The target is a winged helix-turn-helix transcriptional regulator from Candidatus Faecousia sp.

Target sequence: MTQSKFGVCPLFTFEKIISGKWMLPVLHRVEQNDGIRFGALLRCFPEITKATLTKQLRKLERVGFVSRTEREGYPRNVEYHLTAVGQEFLRVFSKVEDWCEIYLSDKAERQAKASSQQEGT

Starting antibody Fv, numbered sequentially along each chain: VH: EVQLQQSGAELVRPGALVKLSCKASGFTFDPYRAHWVKQRPEQGLEWIGWIINSYGKAIYDPRFRGKASITADTSSNTAYLQLSSLTSEDAAVYYCATTQRHLFGLLDYWGQGTTLTVSA VL: DIQMTQSPSSLFASLGGKVTITCKASQDISNMLAWFQHKPGKGPRLLIHYASTLEPGIPSRFSGSGSGRDYSFSISNLEPEDIATYYCLQYRVLRTFGGGTKLEIK

Predicted structure:
């Protein structure tokens, strides 16, 4: 992890964590189905490749949002679990999503009002 | 488990006002994201709006502004839909819906529906 | 406002067969599309979100695809329990349901 002159910037860390098309959708699916196996995750996302899903799961493990449990047997059974840190992150991000919903709603209203005023002028 | 219990059937006159309720159990109310959906007989589903209680704001489909008012009472885990100036076009089954998931909140859990009849 | 055009309005199909339902948005919705199953006397059931992501417990014979404005939903190996009305829902800007598709099995 890159450090700045003033230490690790919390906003820079957050930005890196949320980047990429698949990180949030995959984390969300693990929330929905604790103990989900790799094969089931892959089937949830028909457009994702095995390599991409593997990369996303490794990222989620590295940041501490999911944990990986390997069961005995053949074929190998790998299960993914949402951690307490991952749950806390999702609660924070749900507030960001709520803000975005309000922001987009207000923006649409402002744009509609501006268009009406321009036509009336 | 998340359960939504809606208020009972209503029979009202044209021009009246009605307030429907939706009580949630099995999760915390805050932040509560309650949706309301209308289904007219032999017709499809129409999204009315939702409340984002953490901001104290309801967001509506433009077709329901001035008709619908969505509120919530966090102390009782209850969301409300108020409909004003009722006409025959308002006669429908009304559903509330919510989510327990943190992200990509959709309409995971639904109430049983409340039938509203508007008679002359 | 985003308008959703769902086709067809009704379908008849055979057990074990396959059906496909389409939804077209009036503008790009960037895969922010869900599919619901609605049976009489019950609230709707969420099947798919983000165009193609199956909800927990939904069989893999249900599938969704598409992008931009054009989306499809398919059920393969039809079973009697699949008799229902199906709806798409866009959730990029507010929420808009499609008109619904009533599925009957002969």
């Amino acid at each position: 992890m890159t450090q700045s002159k003033f230490g690790v910037c919390p906003l820079f860390t957050f930005e890196k964590i949320i980047s990429g098309k698949w990180m949030l959708p995959v984390l969300h699916r693990v929330e929905q189905n604790d103990g989900i196996r790799f094969g089931a995750l892959l089937r949830c996302f028909p457009e994702i490749t095995k390599a991409t899903l593997t990369k996303q799961l490794r990222k989620l493990e590295r940041v501490g949002f999911v944990s990986r449990t390997e069961r005995e047997g053949y074929p190998r059974n790998v299960e993914y679990h949402l951690t307490a840190v991952g749950q806390e992150f999702l609660r924070v991000f749900s507030k960001v999503e709520d803000w975005c919903e309000i922001y987009l709603s207000d923006k649409a209203e402002r744009q509609a009002k501006a268009s009406s005023q321009q036509e009336g002028t | 488990e998340v359960q939504l219990q809606q208020s009972g059937a209503e029979l009202v006159r044209p021009g009246a006002l009605v307030k429907l309720s939706c009580k949630a159990s099995g999760f915390t109310f805050d932040p509560y994201r309650a949706h309301w959906v209308k289904q007219r007989p032999e017709q499809g589903l129409e999204w009315i709006g939702w409340i984002i209680n953490s901001y104290g704001k309801a967001i509506y489909d433009p077709r329901f502004r001035g008709k619908a008012s969505i509120t919530a009472d966090t102390s009782s885990n209850t969301a409300y839909l108020q409909l004003s100036s009722l006409t025959s076009e308002d006669a429908a089954v009304y559903y509330c819906a919510t989510t327990q998931r943190h992200l990509f909140g959709l309409l995971d859990y639904w109430g049983q529906g409340t039938t509203l009849t508007v008679s002359a | 406002d985003i308008q959703m055009t769902q086709s067809p309005s009704s379908l008849f199909a055979s057990l074990g067969g396959k059906v496909t339902i389409t939804c077209k948005a009036s503008q790009d919705i960037s895969n922010m599309l869900a599919w619901f199953q609605h049976k009489p006397g019950k609230g709707p059931r969420l099947l798919i979100h983000y165009a193609s992501t199956l909800e927990p417990g939904i069989p893999s014979r249900f599938s969704g695809s598409g992008s931009g404005r054009d989306y499809s939903f398919s059920i393969s190996n039809l079973e009697p329990e699949d008799i229902a009305t199906y709806y798409c829902l866009q959730y990029r800007v507010l929420r808009t349901f499609g008109g619904g598709t009533k599925l009957e099995i002969k």

All structures and binding effects here come from computation, not measurement.

Problem 1. What do heavy-chain Y55W and G105R, with light-chain R95H, do to the starting design?

Solution. Predicted affinity falls sharply. Originally, CDR-H2 Tyr55 rests against target Asp98, Trp99 and Ile102, Gly105 grazes target Glu97, and CDR-L3 Arg95 forms a salt bridge with target Glu101. The variant cannot be placed reliably, so crowding and lost charge pairing are only possible explanations.

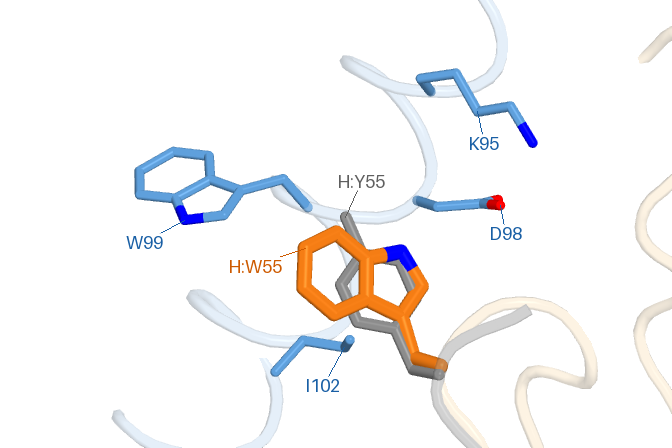
Heavy-chain Y55W (old side chain gray, new orange) with target Lys95, Asp98, Trp99 and Ile102 (blue). Dashes in these pictures mark polar contacts in a single prediction; some don't hold up in repeat predictions, and the text doesn't count them.

Problem 2. How does heavy-chain G105S fare with light-chain H49A and L54Q?

Solution. Predicted binding barely moves. Ser105 gains a backbone hydrogen bond to target Glu97, while framework Ala49 gives up marginal contacts. In CDR-L2, Gln54 keeps the hydrogen bond to target Arg29, which uses the antibody's backbone.

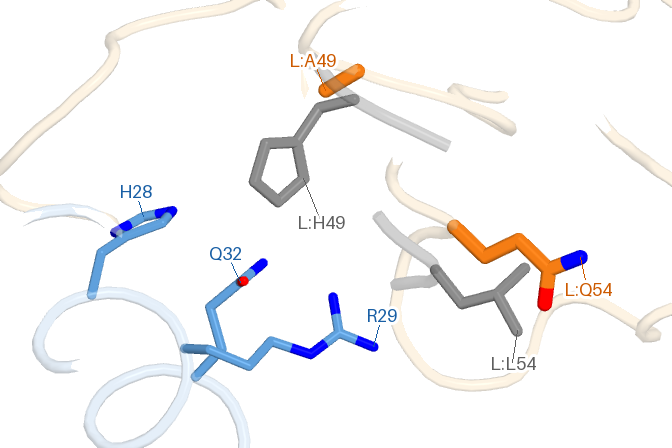
Light-chain L54Q and H49A with target His28, Arg29 and Gln32.

Problem 3. What follows from heavy-chain R101G, H102Y and L107M, all in CDR-H3?

Solution. The calculation shows no clear preference. Gly101 gives up arginine's packing against target His28, Glu31 and Gln32. Tyr102 still lies against target Leu90, Arg91 and Ser94 and adds a hydrogen bond to that arginine, perhaps compensating. Position 107 makes no lasting contact either way.

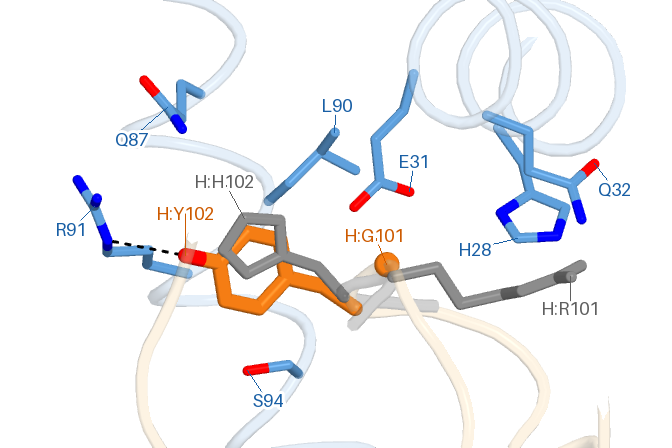
Heavy-chain H102Y and R101G with target His28, Glu31, Gln32, Leu90, Arg91 and Ser94.

Problem 4. What if heavy-chain I52L and H102Y accompany light-chain R95Q?

Solution. This is a far poorer predicted binder, with no dependable bound structure. Leucine may fit target Asp98 and Ile102 less well than Ile52 does, and neutral glutamine cannot keep the salt bridge to target Glu101. H102Y is tolerated in trial 3, so suspicion leans toward its companions.

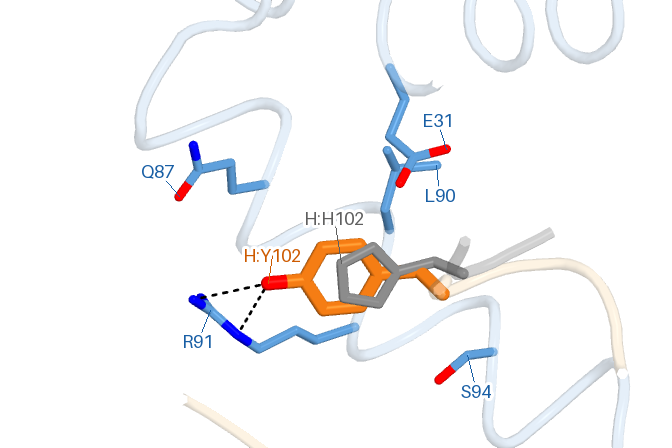
Heavy-chain H102Y with target Glu31, Gln87, Leu90, Arg91 and Ser94.

Problem 5. How do heavy-chain R33Y and S54L perform with light-chain R95K?

Solution. The calculation strongly disfavors them and leaves the binding geometry unresolved. Tyrosine cannot reproduce the salt bridge from CDR-H1 Arg33 to target Asp98, and Leu54 adds bulk beside that aspartate. Lys95 keeps the charge but has less reach. Any of these could contribute.

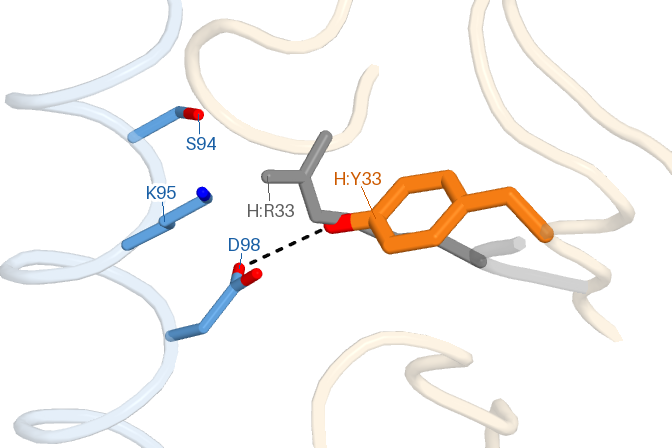
Heavy-chain R33Y with target Ser94, Lys95 and Asp98.

Problem 6. What is the effect of heavy-chain Y55F, R101N and H102G?

Solution. Predicted affinity holds about level. Phe55 preserves tyrosine's packing, suggesting that the ring suffices. Asn101 and Gly102 only skim the target where their predecessors sat snugly, and the contacts do not explain why this costs so little.

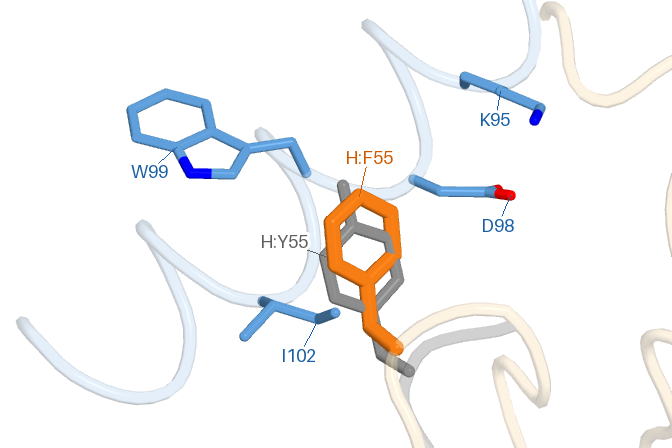
Heavy-chain Y55F with target Lys95, Asp98, Trp99 and Ile102.

Problem 7. Where do heavy-chain P31A, Y55H and F104S leave the design?

Solution. It is roughly equal by the score. Ala31 drops a faint contact with target Asp98, His55 packs only against target Ile102, and Ser104 loses phenylalanine's fit against target Pro25 and His28. Again, the thinner interface does not account for the result.

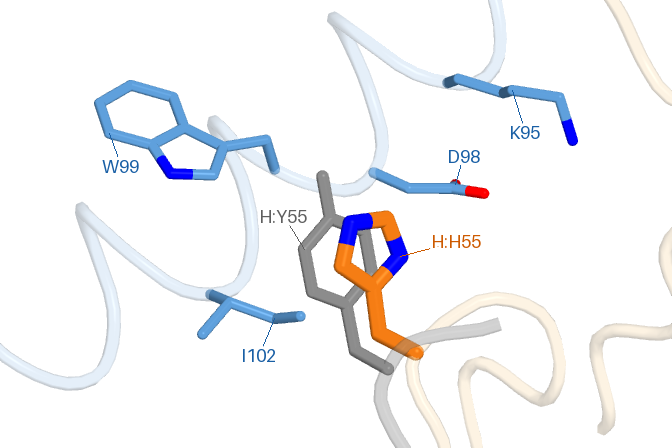
Heavy-chain Y55H with target Lys95, Asp98, Trp99 and Ile102.

Problem 8. What comes of heavy-chain I52T and Y55F plus light-chain P56M?

Solution. Little change in binding is predicted. Thr52 trades packing against target Ile102 for a hydrogen bond to target Asp98, and Phe55 retains the ring contacts. Met56 shifts from target Arg29 and Gln32 to Asn33. These exchanges may balance.

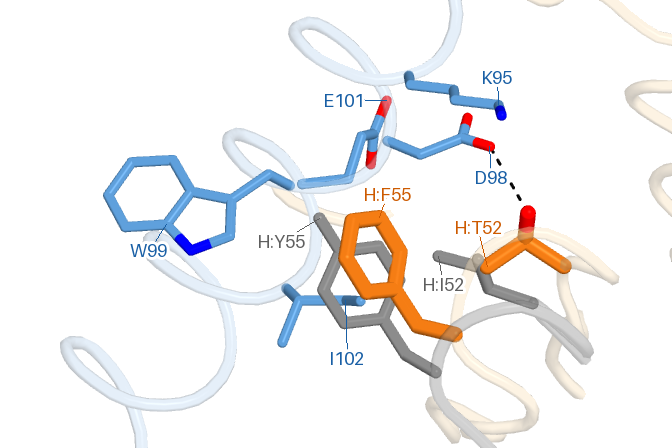
Heavy-chain Y55F and I52T with target Lys95, Asp98, Trp99, Glu101 and Ile102.

Problem 9. How does the pair of heavy-chain substitutions I59T and R101L fare?

Solution. It is predicted to diminish binding greatly, and no trustworthy complex emerges. Smaller, polar threonine may weaken Ile59's packing against target Ile102 and Ser105. Leucine may suit the polar target patch of His28, Glu31 and Gln32 poorly. Losing Arg101 seems insufficient by itself, since variants with glycine or asparagine there hold level.

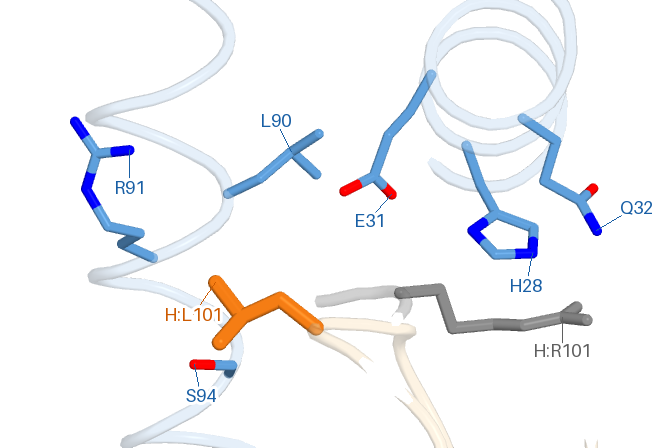
Heavy-chain R101L, overlaid on the earlier design's pose, with target His28, Glu31, Gln32, Leu90, Arg91 and Ser94.

Problem 10. What happens with heavy-chain Y55F and H102Y plus light-chain L54F?

Solution. The variant is a comparable predicted binder. Phe54 adds a hydrogen bond between its backbone and that of target Cys44, and leans on target Pro46. Phe55 packs as before, but Tyr102 loses histidine's contacts with target Glu31 and Arg91, possibly offsetting the gain.

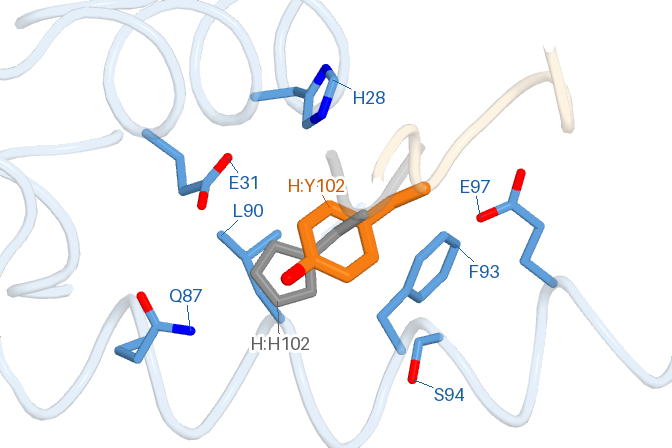
Heavy-chain H102Y, the old binder overlaid on the new pose, with target His28, Glu31, Leu90, Phe93 and Ser94.

Problem 11. What about heavy-chain Y55F and Q100R with light-chain L54F?

Solution. Predicted affinity rises, and this variant becomes the current lead. Phe54 packs against target Cys44 and again bonds to its backbone, while Phe55 keeps the ring contacts. Heavy-chain Arg65 loses its salt bridge to target Glu109. Gaining Phe54 while retaining heavy-chain His102 may explain the difference from trial 10, though Arg100, which has no stable contact, could act indirectly.

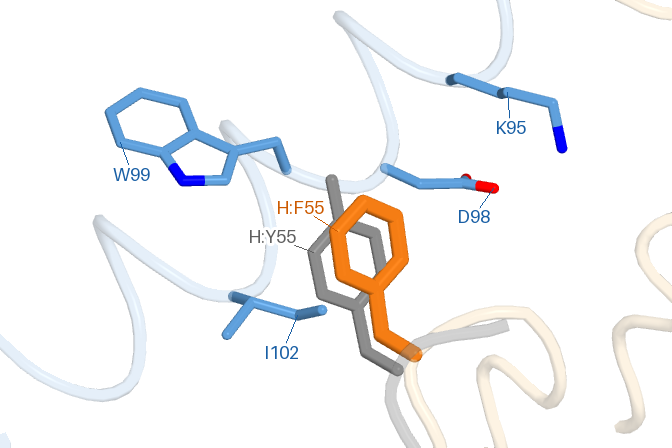
Heavy-chain Y55F with target Lys95, Asp98, Trp99 and Ile102.

Problem 12. How do heavy-chain R101Y and light-chain Y50Q affect the current lead?

Solution. The calculation favors the pair, and both carry forward. Arg101 packs only against target His28 in the preceding design, whereas Tyr101 also covers Glu31 and Gln32, plausibly because a broad ring with a polar tip suits this patch. Heavy-chain His102 gains a backbone hydrogen bond to target Glu31. Light-chain position 50 makes no persistent contact before or after, but its contribution cannot be separated.

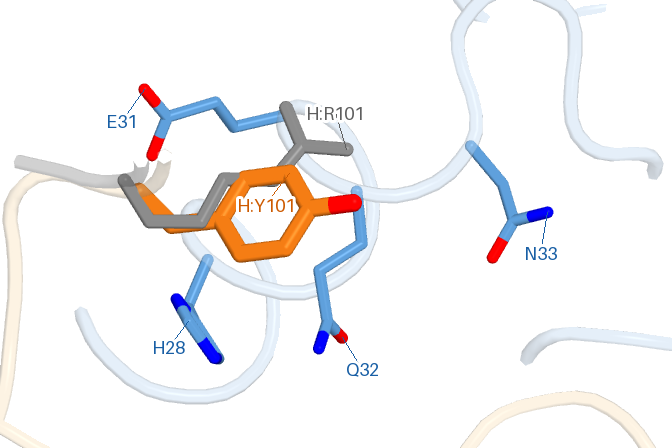
Heavy-chain R101Y with target His28, Glu31, Gln32 and Asn33.

Problem 13. What results from heavy-chain H102V and light-chain T53V?

Solution. The variant is inferior by the score and is set aside. Val102 loses histidine's side-chain hydrogen bond to target Glu31 and its packing against target Glu31 and Arg91. Val53, like threonine, touches target Phe45. The losses may matter, although glycine at heavy-chain 102 is tolerated in trial 6, so any such cost seems to depend on context.

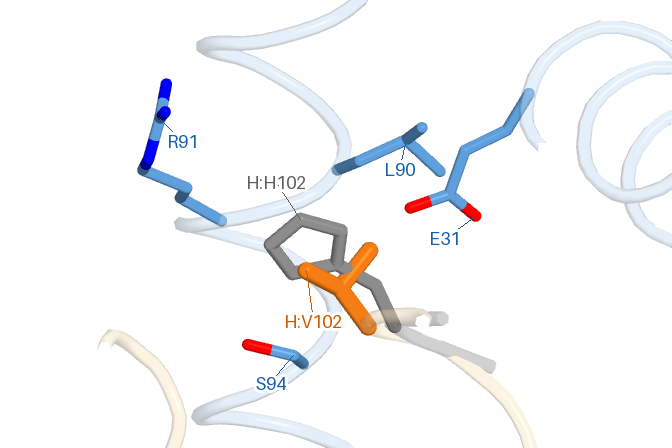
Heavy-chain H102V with target Glu31, Leu90, Arg91 and Ser94.

Problem 14. How does heavy-chain F55Y fare with light-chain T53I and V93F?

Solution. Together they are predicted to boost binding, and all three enter the current lead. The restored Tyr55 hydrogen-bonds to the backbone of target Lys95. Ile53 reaches target Pro25 as well as Phe45. In CDR-L3, where valine had no firm contact, Phe93 settles against target Leu104, Ser105 and Ala108. Burying more nonpolar surface probably helps, but no substitution is tested alone.

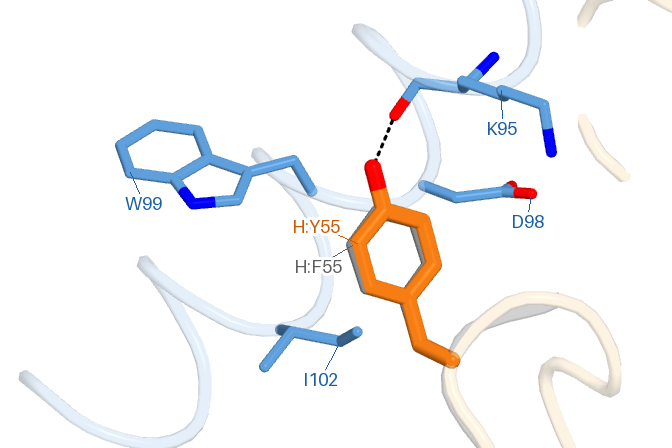
Heavy-chain F55Y with target Lys95, Asp98, Trp99 and Ile102.

Problem 15. What do heavy-chain Y55F and H102P do?

Solution. Predicted affinity is essentially unchanged, so the current lead stands. Phe55 loses contact with target Lys95 and Trp99. Pro102 still packs against target Glu31 and Leu90 but lacks histidine's hydrogen bonds. Those bonds therefore appear dispensable, which leaves trial 13 without a clear explanation.

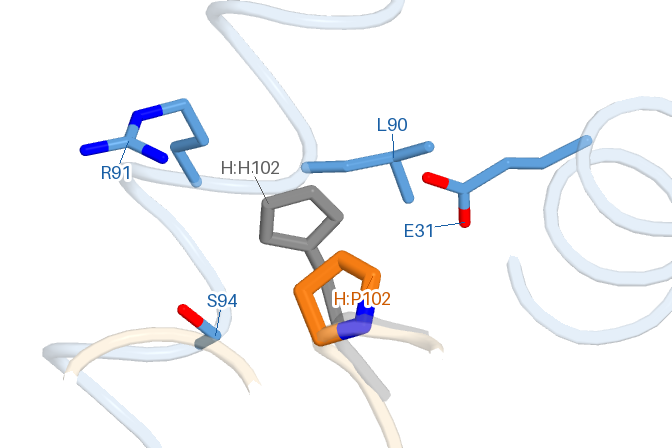
Heavy-chain H102P with target Glu31, Leu90, Arg91 and Ser94.

The best design comes from trial 14 and is a far better predicted binder than the start, with a confidently modelled interface. It carries heavy-chain Q100R and R101Y and light-chain Y50Q, T53I, L54F and V93F.

Final sequence: VH: EVQLQQSGAELVRPGALVKLSCKASGFTFDPYRAHWVKQRPEQGLEWIGWIINSYGKAIYDPRFRGKASITADTSSNTAYLQLSSLTSEDAAVYYCATTRYHLFGLLDYWGQGTTLTVSA VL: DIQMTQSPSSLFASLGGKVTITCKASQDISNMLAWFQHKPGKGPRLLIHQASIFEPGIPSRFSGSGSGRDYSFSISNLEPEDIATYYCLQYRFLRTFGGGTKLEIK

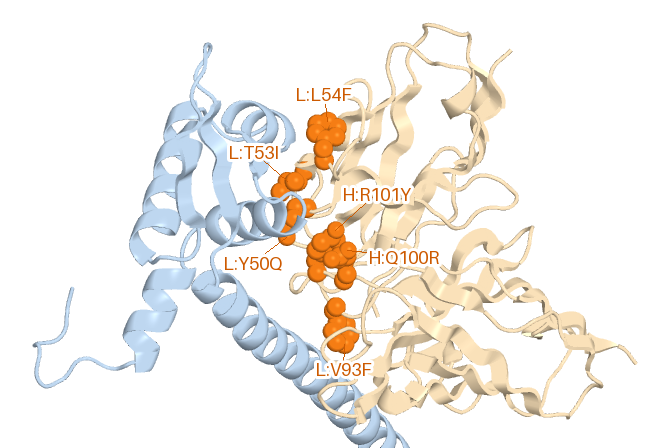
The final complex, target pale blue and binder pale orange, with side chains that differ from the start as orange spheres.

Along the target's acidic helical face, the predictions favor positive side chains: heavy-chain Arg33, Lys57 and Arg65 pair with target Asp98, Asp106 and Glu109, and light-chain Arg95 with target Glu101. Beside these charges they favor packing from heavy-chain Trp50, Ile52, Ile59 and a single aromatic ring at 55, extended by light-chain Phe93.

Around target Leu24 to Gln32, the preferred design places heavy-chain Tyr101 on the polar patch and Leu103 and Phe104 on the more hydrophobic surface, while heavy-chain 102 accepts varied side chains. Hydrophobic light-chain Ile53 and Phe54 cover target Cys44 to Pro46.

The predictions argue against replacing light-chain Arg95, since every trial that does so fares far worse. They also suggest caution over losing heavy-chain Arg33 or Ile59, or introducing heavy-chain Trp55, Leu101 or Arg105, although each warning rests on combined substitutions.